# Shaping a minibinder against a cupin domain

The starting design was a 65-residue minibinder, modelled against a cupin domain-containing protein from Alphaproteobacteria.

Target sequence: MKKISVPDRLSGIDPTGPDILGQFAVSGSAMVGLVHIPAGSTDHFWERHGDGDEILYVLEGRACFTALSEDGSPTVKDAAPGDLLILARNEAHQAHIQKDLRLIFITPQEGNEAWTDDPSVTPRH

Starting binder sequence: GLLKPLLFYQVLKGKILPLSIRETKKAARVTFRYQGSKYRVIVSKKSPLFKRVYEKYPKYFKYEN

Backbone model:
Amino acid sequence: MKKISVPDRLSGIDPTGPDILGQFAVSGSAMVGLVHIPAGSTDHFWERHGDGDEILYVLEGRACFTALSEDGSPTVKDAAPGDLLILARNEAHQAHIQKDLRLIFITPQEGNEAWTDDPSVTPRH
Amino acid sequence: GLLKPLLFYQVLKGKILPLSIRETKKAARVTFRYQGSKYRVIVSKKSPLFKRVYEKYPKYFKYEN
């Protein structure tokens, strides 16, 4: 999981070329959309995207994202307005929404899974 | 994604009908469609959400060995 402050990157941007924030790969189509996520509504759920990467751009609110590497090692990032997150394909992630979150999302159209926070139902990588 | 919890609560409210619910020893695998995309949510039998989905859609449950 990668978190980028867009305002910080823009503050240092040079007009001689683009600042490449990351790579985005998907099998088939991705959805681009808007969502409003109430505080506390995503607790106890994990998600992954089997068909590709996901981009989230935070417009409003506050959340704490946890992502697991293949070995189960956690990465924890706080997200605030102006933050862009890149979630890799099959990277299991959970969000704790602290203040109602409003996002632009770019998500694979298919291959999307969620599960309740229980080791016995966690999908294998 | 954070869409699956929100959409799953719409399934629990009856606003989105499931396509299928597959029961295993440990969970229910709920599949539904929204705006052209399929979503899968795996609900542990230890979760209070399992009872809620079963009470709402008892006839959709198909046992999977």

The binder sat on the target in two main ways. Its N-terminal residues and first helix lay against target V35, I37, F45, E47 and F105, with its G1 hydrogen-bonded to target H49 and E54. Its third strand ran alongside the target from Q109 to D118, pairing backbone to backbone with A114 and T116. All structures and binding outcomes described here were computed rather than measured.

## The N-terminal segment and the paired strand

The first design changed L to K at position 2, in the binder's N-terminal loop. Under this replacement, predicted binding was essentially unaffected. The leucine had rested against target I37, F65 and A95, with its backbone hydrogen-bonded to E47. Lysine kept all of this except the F65 contact, reached T42 and formed a salt bridge with E47, while binder Y39 came against target N112. The new charge pair may only have offset the cost of putting a charge among nonpolar residues. Leucine stayed.

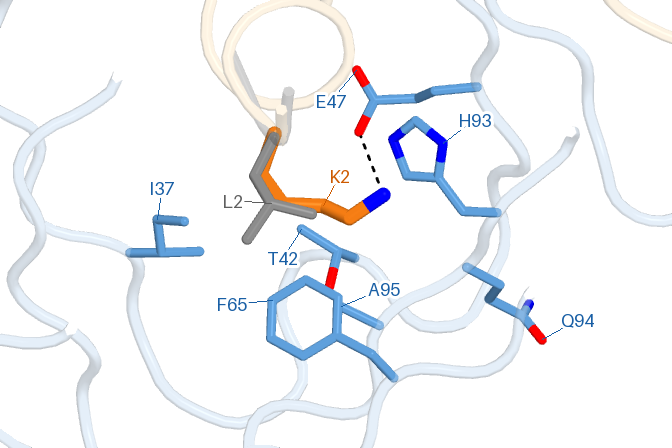
L to K at position 2, with the old side chain in gray, the new one in orange and target residues, including I37, E47, F65 and A95, in blue. These views use one predicted model apiece and draw its polar contacts as dashes; the discussion ignores those that don't recur across predictions.

The next design changed I to V at position 42, in the third strand, and the computed verdict was that it made little difference. Both residues hydrogen-bonded through their backbones to target A114 and T116, and both lay against W115 and V121. Valine, like isoleucine, is branched at the beta carbon and suits a strand, so the extra carbon appeared dispensable. Isoleucine was retained.

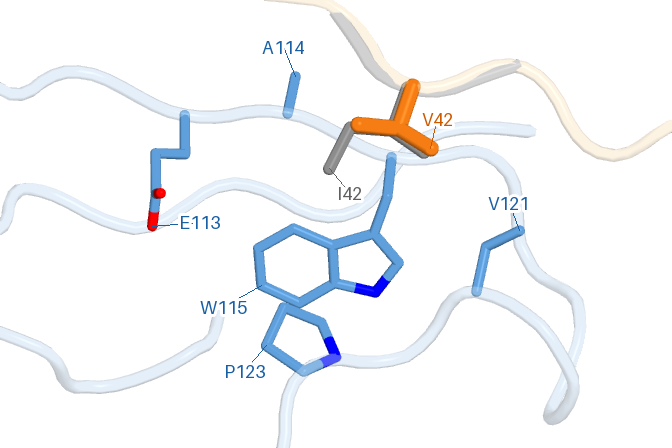
I to V at position 42, with target A114, W115 and V121.

When Y to R at position 9 was applied to the first helix, predicted binding went up. The tyrosine had leaned on target F45. Arginine instead lay against S41, in a target loop, and hydrogen-bonded to its backbone. A long side chain tipped with hydrogen-bond donors plausibly suited this loop, and other binder residues already covered F45. Binder Y39 also met target N112, although it had done so with lysine at position 2 to no net benefit. This became the best design so far, and R9 was carried forward.

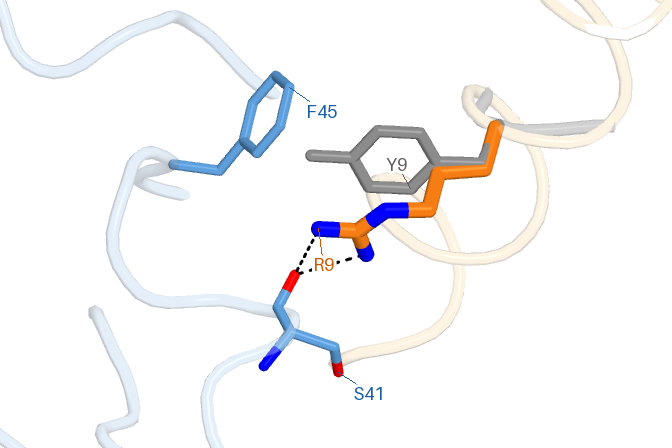
Y to R at position 9, with target S41 and F45.

## The third strand and its flanks

For K to A at position 46, in the loop after the third strand, modelled binding was on par with that of the best design so far. Lysine had only grazed target D118, and alanine did the same. The opposite charges had evidently not formed a useful pair. The replacement was not kept.

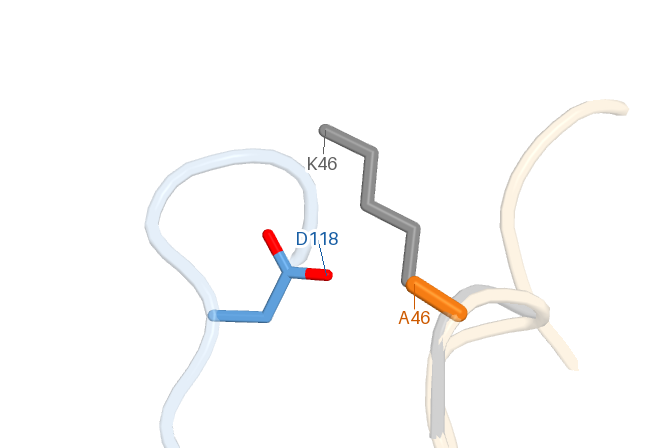
K to A at position 46, with target D118.

Under L to V at position 49, in the second helix, predicted binding was worse. Leucine had reached the ring of target F45, whereas the shorter valine made no consistent contact with the target. Contacts of binder S37 with target Q109 and of binder Y39 with target N112 also disappeared. Reach probably mattered here, and valine is also less favorable in a helix. Leucine remained.

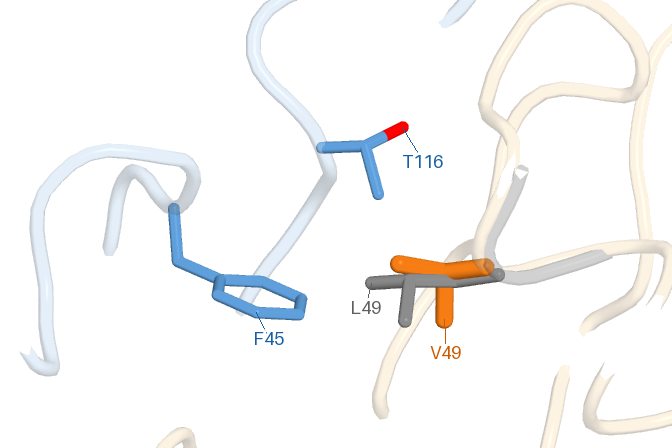
L to V at position 49, with target F45 and T116.

The design with Y to W at position 39, in the third strand, was judged strongly detrimental to predicted binding. Tyrosine had lain against target N112, but tryptophan met M31 instead. The backbone hydrogen bonding between binder R40 and target N112 was lost, as was the contact between binder P5 and target E47. The larger ring may have been unable to fit without disturbing the strand pairing. It was discarded.

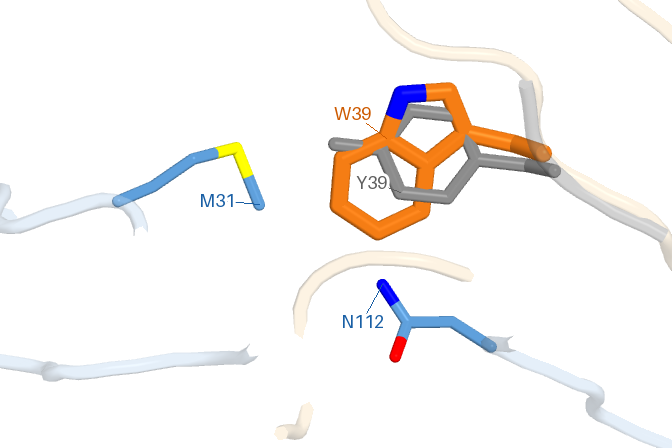
Y to W at position 39, with target M31 and N112.

With G to S at position 36, in the loop leading into that strand, computed binding stayed about level. Glycine had scarcely reached target Q109 and E110. Serine added a hydrogen bond to Q109, while binder V41 lost its contact with target F45. These changes may have cancelled, or the new bond may have been worth little where water could supply the same partner. Glycine was retained.

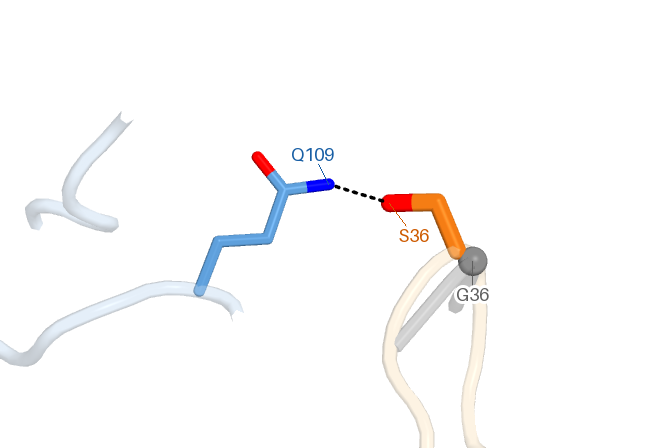
G to S at position 36, with target Q109.

For V to T at position 41, within the third strand, predicted binding was weaker than that of the best design so far. Both residues touched target F45, so the contacts alone did not explain the loss. Threonine has nearly the shape of valine but carries a hydroxyl in place of a methyl group, and a polar group against an aromatic ring was a plausible cost. Valine stayed.

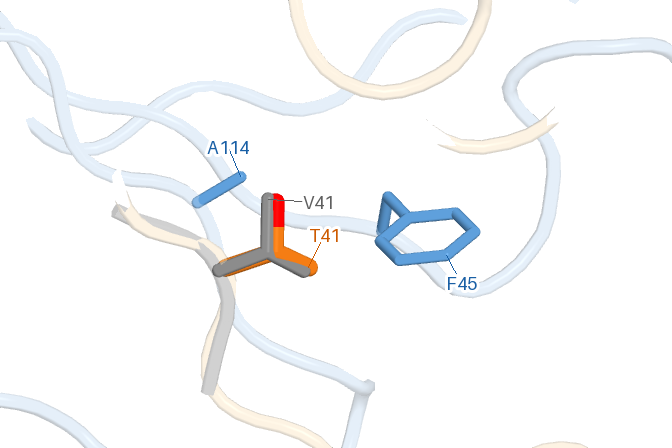
V to T at position 41, with target F45 and A114.

## Contacts near target E47, Q109 and D118

Under L to G at position 2, binding was predicted to be better. Leucine had been touching target I37, T42, F65 and A95. Glycine gave up all of these and kept only the backbone hydrogen bond to E47, and neighboring binder G1 lost its bonds to target H49 and H93. The contacts therefore offered no direct explanation. Since leucine and lysine had performed alike, one possibility was that any long side chain constrained this segment, whereas glycine let it settle more easily. The new best design so far carried G2 and R9.

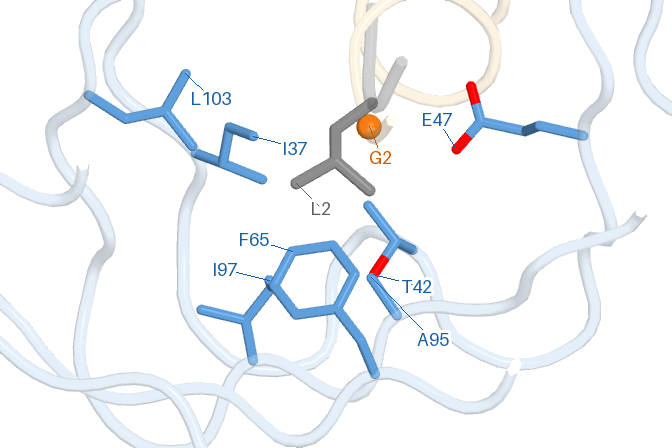
L to G at position 2, with target I37, T42, E47, F65 and A95.

The computed verdict on S to H at position 37, in the third strand, was a large loss of binding. Serine had touched target Q109 and hydrogen-bonded to its backbone. Histidine still touched Q109, but bonded to its side chain instead. A small hydroxyl can approach the main chain closely, and the bulkier ring probably could not reproduce that geometry. It was not adopted.

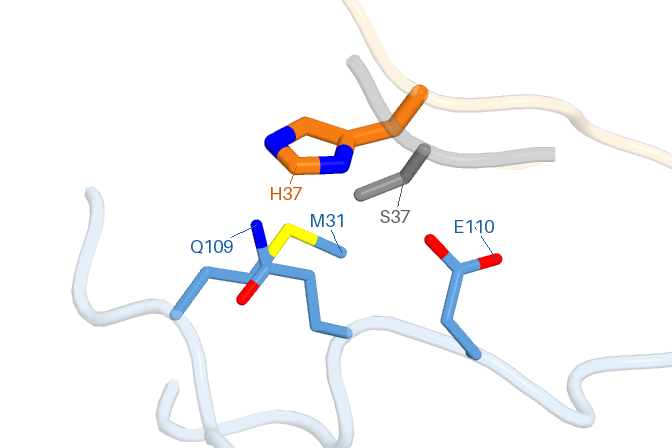
S to H at position 37, with target M31, Q109 and E110.

When S to V at position 37 was applied instead, predicted binding went down. Valine lay against target M31 and Q109, but its side chain could not form a hydrogen bond, and the backbone of binder K38 lost its bond to target E110. Both replacements at this position had removed the link to the Q109 backbone, which suggested that it helped hold this end of the strand in place. Serine remained.

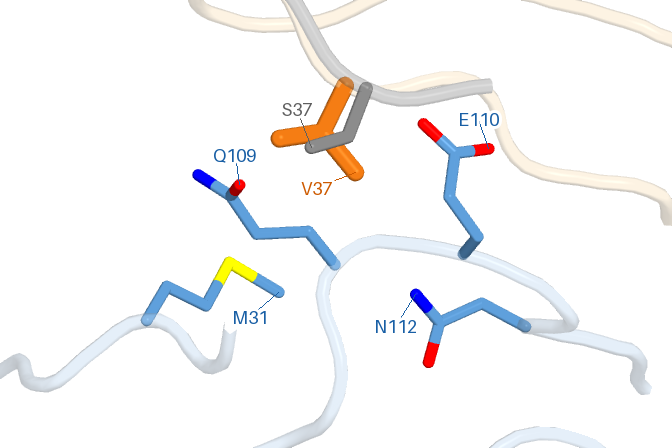
S to V at position 37, with target M31, Q109, E110 and N112.

For K to R at position 46, modelled binding roughly matched that of the best design so far. Arginine, like lysine, made only a glancing contact with target D118. A different positive group thus produced no salt bridge, and the replacement was dropped.

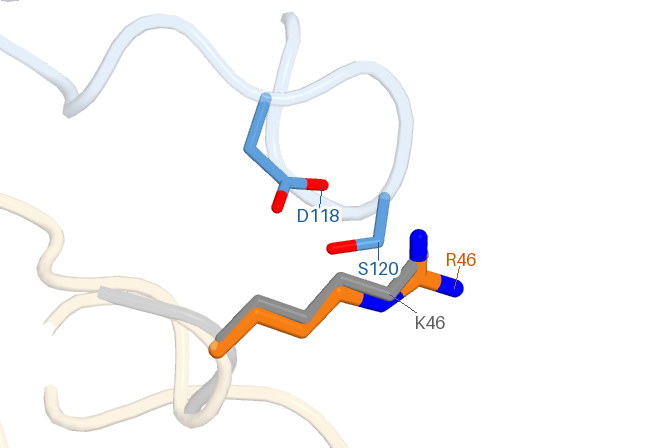
K to R at position 46, with target D118 and S120.

Under K to H at position 46, predicted binding was also little changed. Histidine did form a hydrogen bond to target D118, where lysine had hardly made contact. With alanine, arginine and histidine all performing like lysine, this position seemed peripheral to the interface. Lysine was left in place.

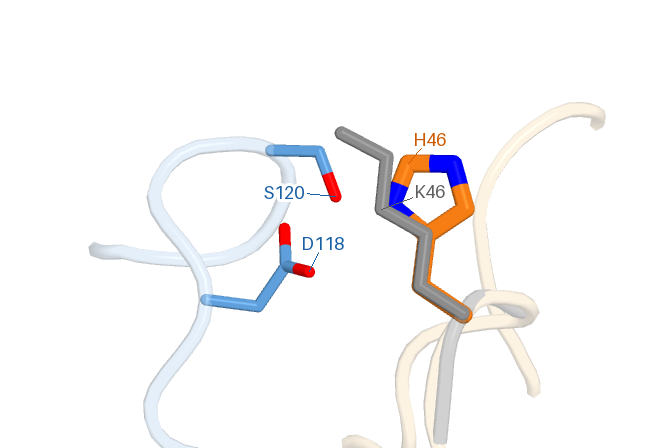
K to H at position 46, with target D118 and S120.

## The chain tip, the first helix and target T116

The design with G to H at position 1 was assessed as detrimental to predicted binding. Glycine had hydrogen-bonded through its backbone to target E54. Histidine bonded to E54 through its side chain and to E47 and H93 through its backbone, and it pressed against E54, L56, F105 and T107. Binder L3, however, lost its contact with target V35. The added bulk may have shifted the chain tip and unseated its neighbor, at a cost the new contacts did not repay. Glycine stayed.

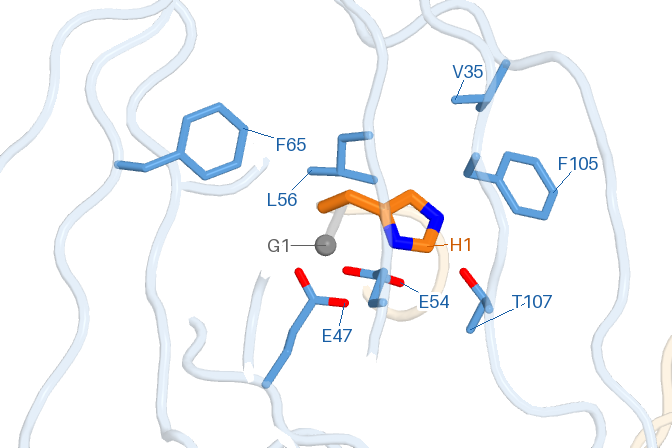
G to H at position 1, with target V35, E47, E54, L56, F105 and T107.

With P to S at position 5, in the first helix, computed binding fell. Proline had nestled against target T42, F45 and E47. Serine still touched T42 and F45, but engaged E47 through backbone and side-chain hydrogen bonds instead. Proline's ring offers nonpolar surface and restricts the backbone near the start of a helix, and these properties were probably worth more than the polar bonds. Proline was retained.

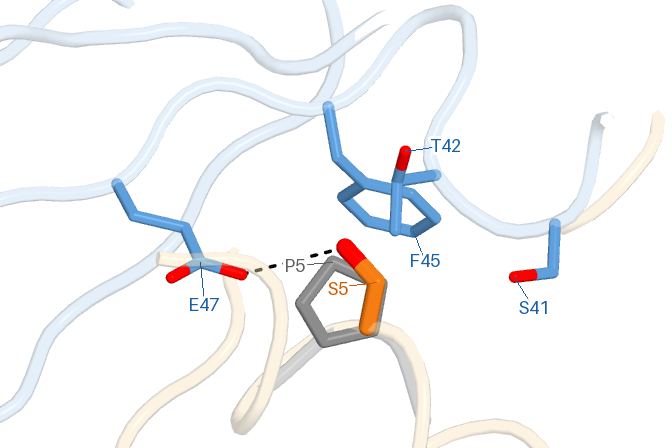
P to S at position 5, with target T42, F45 and E47.

For K to A at position 4, in the same helix, predicted binding was stronger than that of the best design so far. Lysine had formed a salt bridge and a backbone hydrogen bond with target E47 and had stretched along N112, E113 and A114. Alanine only brushed E47 and A114, but binder P5 now reached target A114. Removing the long side chain may have let the helix sit closer, and it avoided the cost of stripping water from a charged group. A4 joined G2 and R9 in the best design so far.

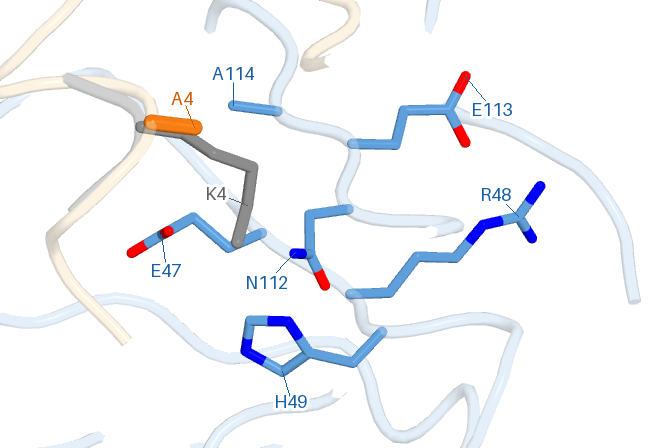
K to A at position 4, with target E47, N112, E113 and A114.

Under S to A at position 47, in the loop before the second helix, predicted binding was about the same. Serine had by then only a marginal contact with target T116, and alanine rested against it more steadily. This small gain in contact apparently counted for little, and serine was kept.

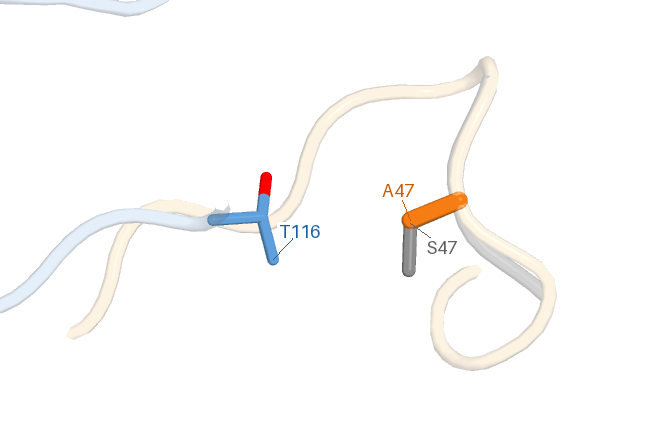
S to A at position 47, with target T116.

## The complex and what the target favors

The best design overall combined L to G at position 2, K to A at position 4 and Y to R at position 9. Its predicted binding was far better than that of the starting design, and its interface was modelled with confidence.

Final binder sequence: GGLAPLLFRQVLKGKILPLSIRETKKAARVTFRYQGSKYRVIVSKKSPLFKRVYEKYPKYFKYEN

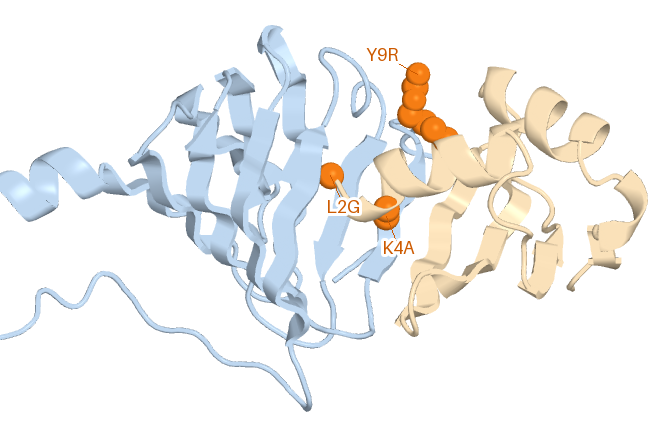
The whole final complex, with the target in pale blue, the binder in pale orange and the side chains that differ from the start as orange spheres.

The predictions favored a compact N-terminal segment. Glycines at binder positions 1 and 2 bonded through their backbones to target E54 and E47, and alanine was preferred to lysine at position 4. Binder L3, which was never varied, supplied nonpolar contact with target V35 and F105. Around target F45, the predictions favored nonpolar side chains of sufficient reach: proline at position 5, valine at 41 and leucine at 49, alongside the untested F8. At position 9 they preferred arginine, lying against target S41.

The other anchor was the third strand, where binder R40 and I42 paired with the target backbone at N112, A114 and T116, and binder S44 bonded to target T116 and D118. Here the models favored serine at position 37, to reach the Q109 backbone, and tyrosine at 39, while accepting isoleucine or valine at 42. Positions 36, 46 and 47 tolerated the replacements tried. The predictions argued against added bulk at positions 1, 37 and 39, and against shorter or more polar side chains at 5, 41 and 49. They also cautioned against valuing a hydrogen bond or salt bridge for its own sake, since small residues that appeared to let the backbone settle could outperform those making more contacts.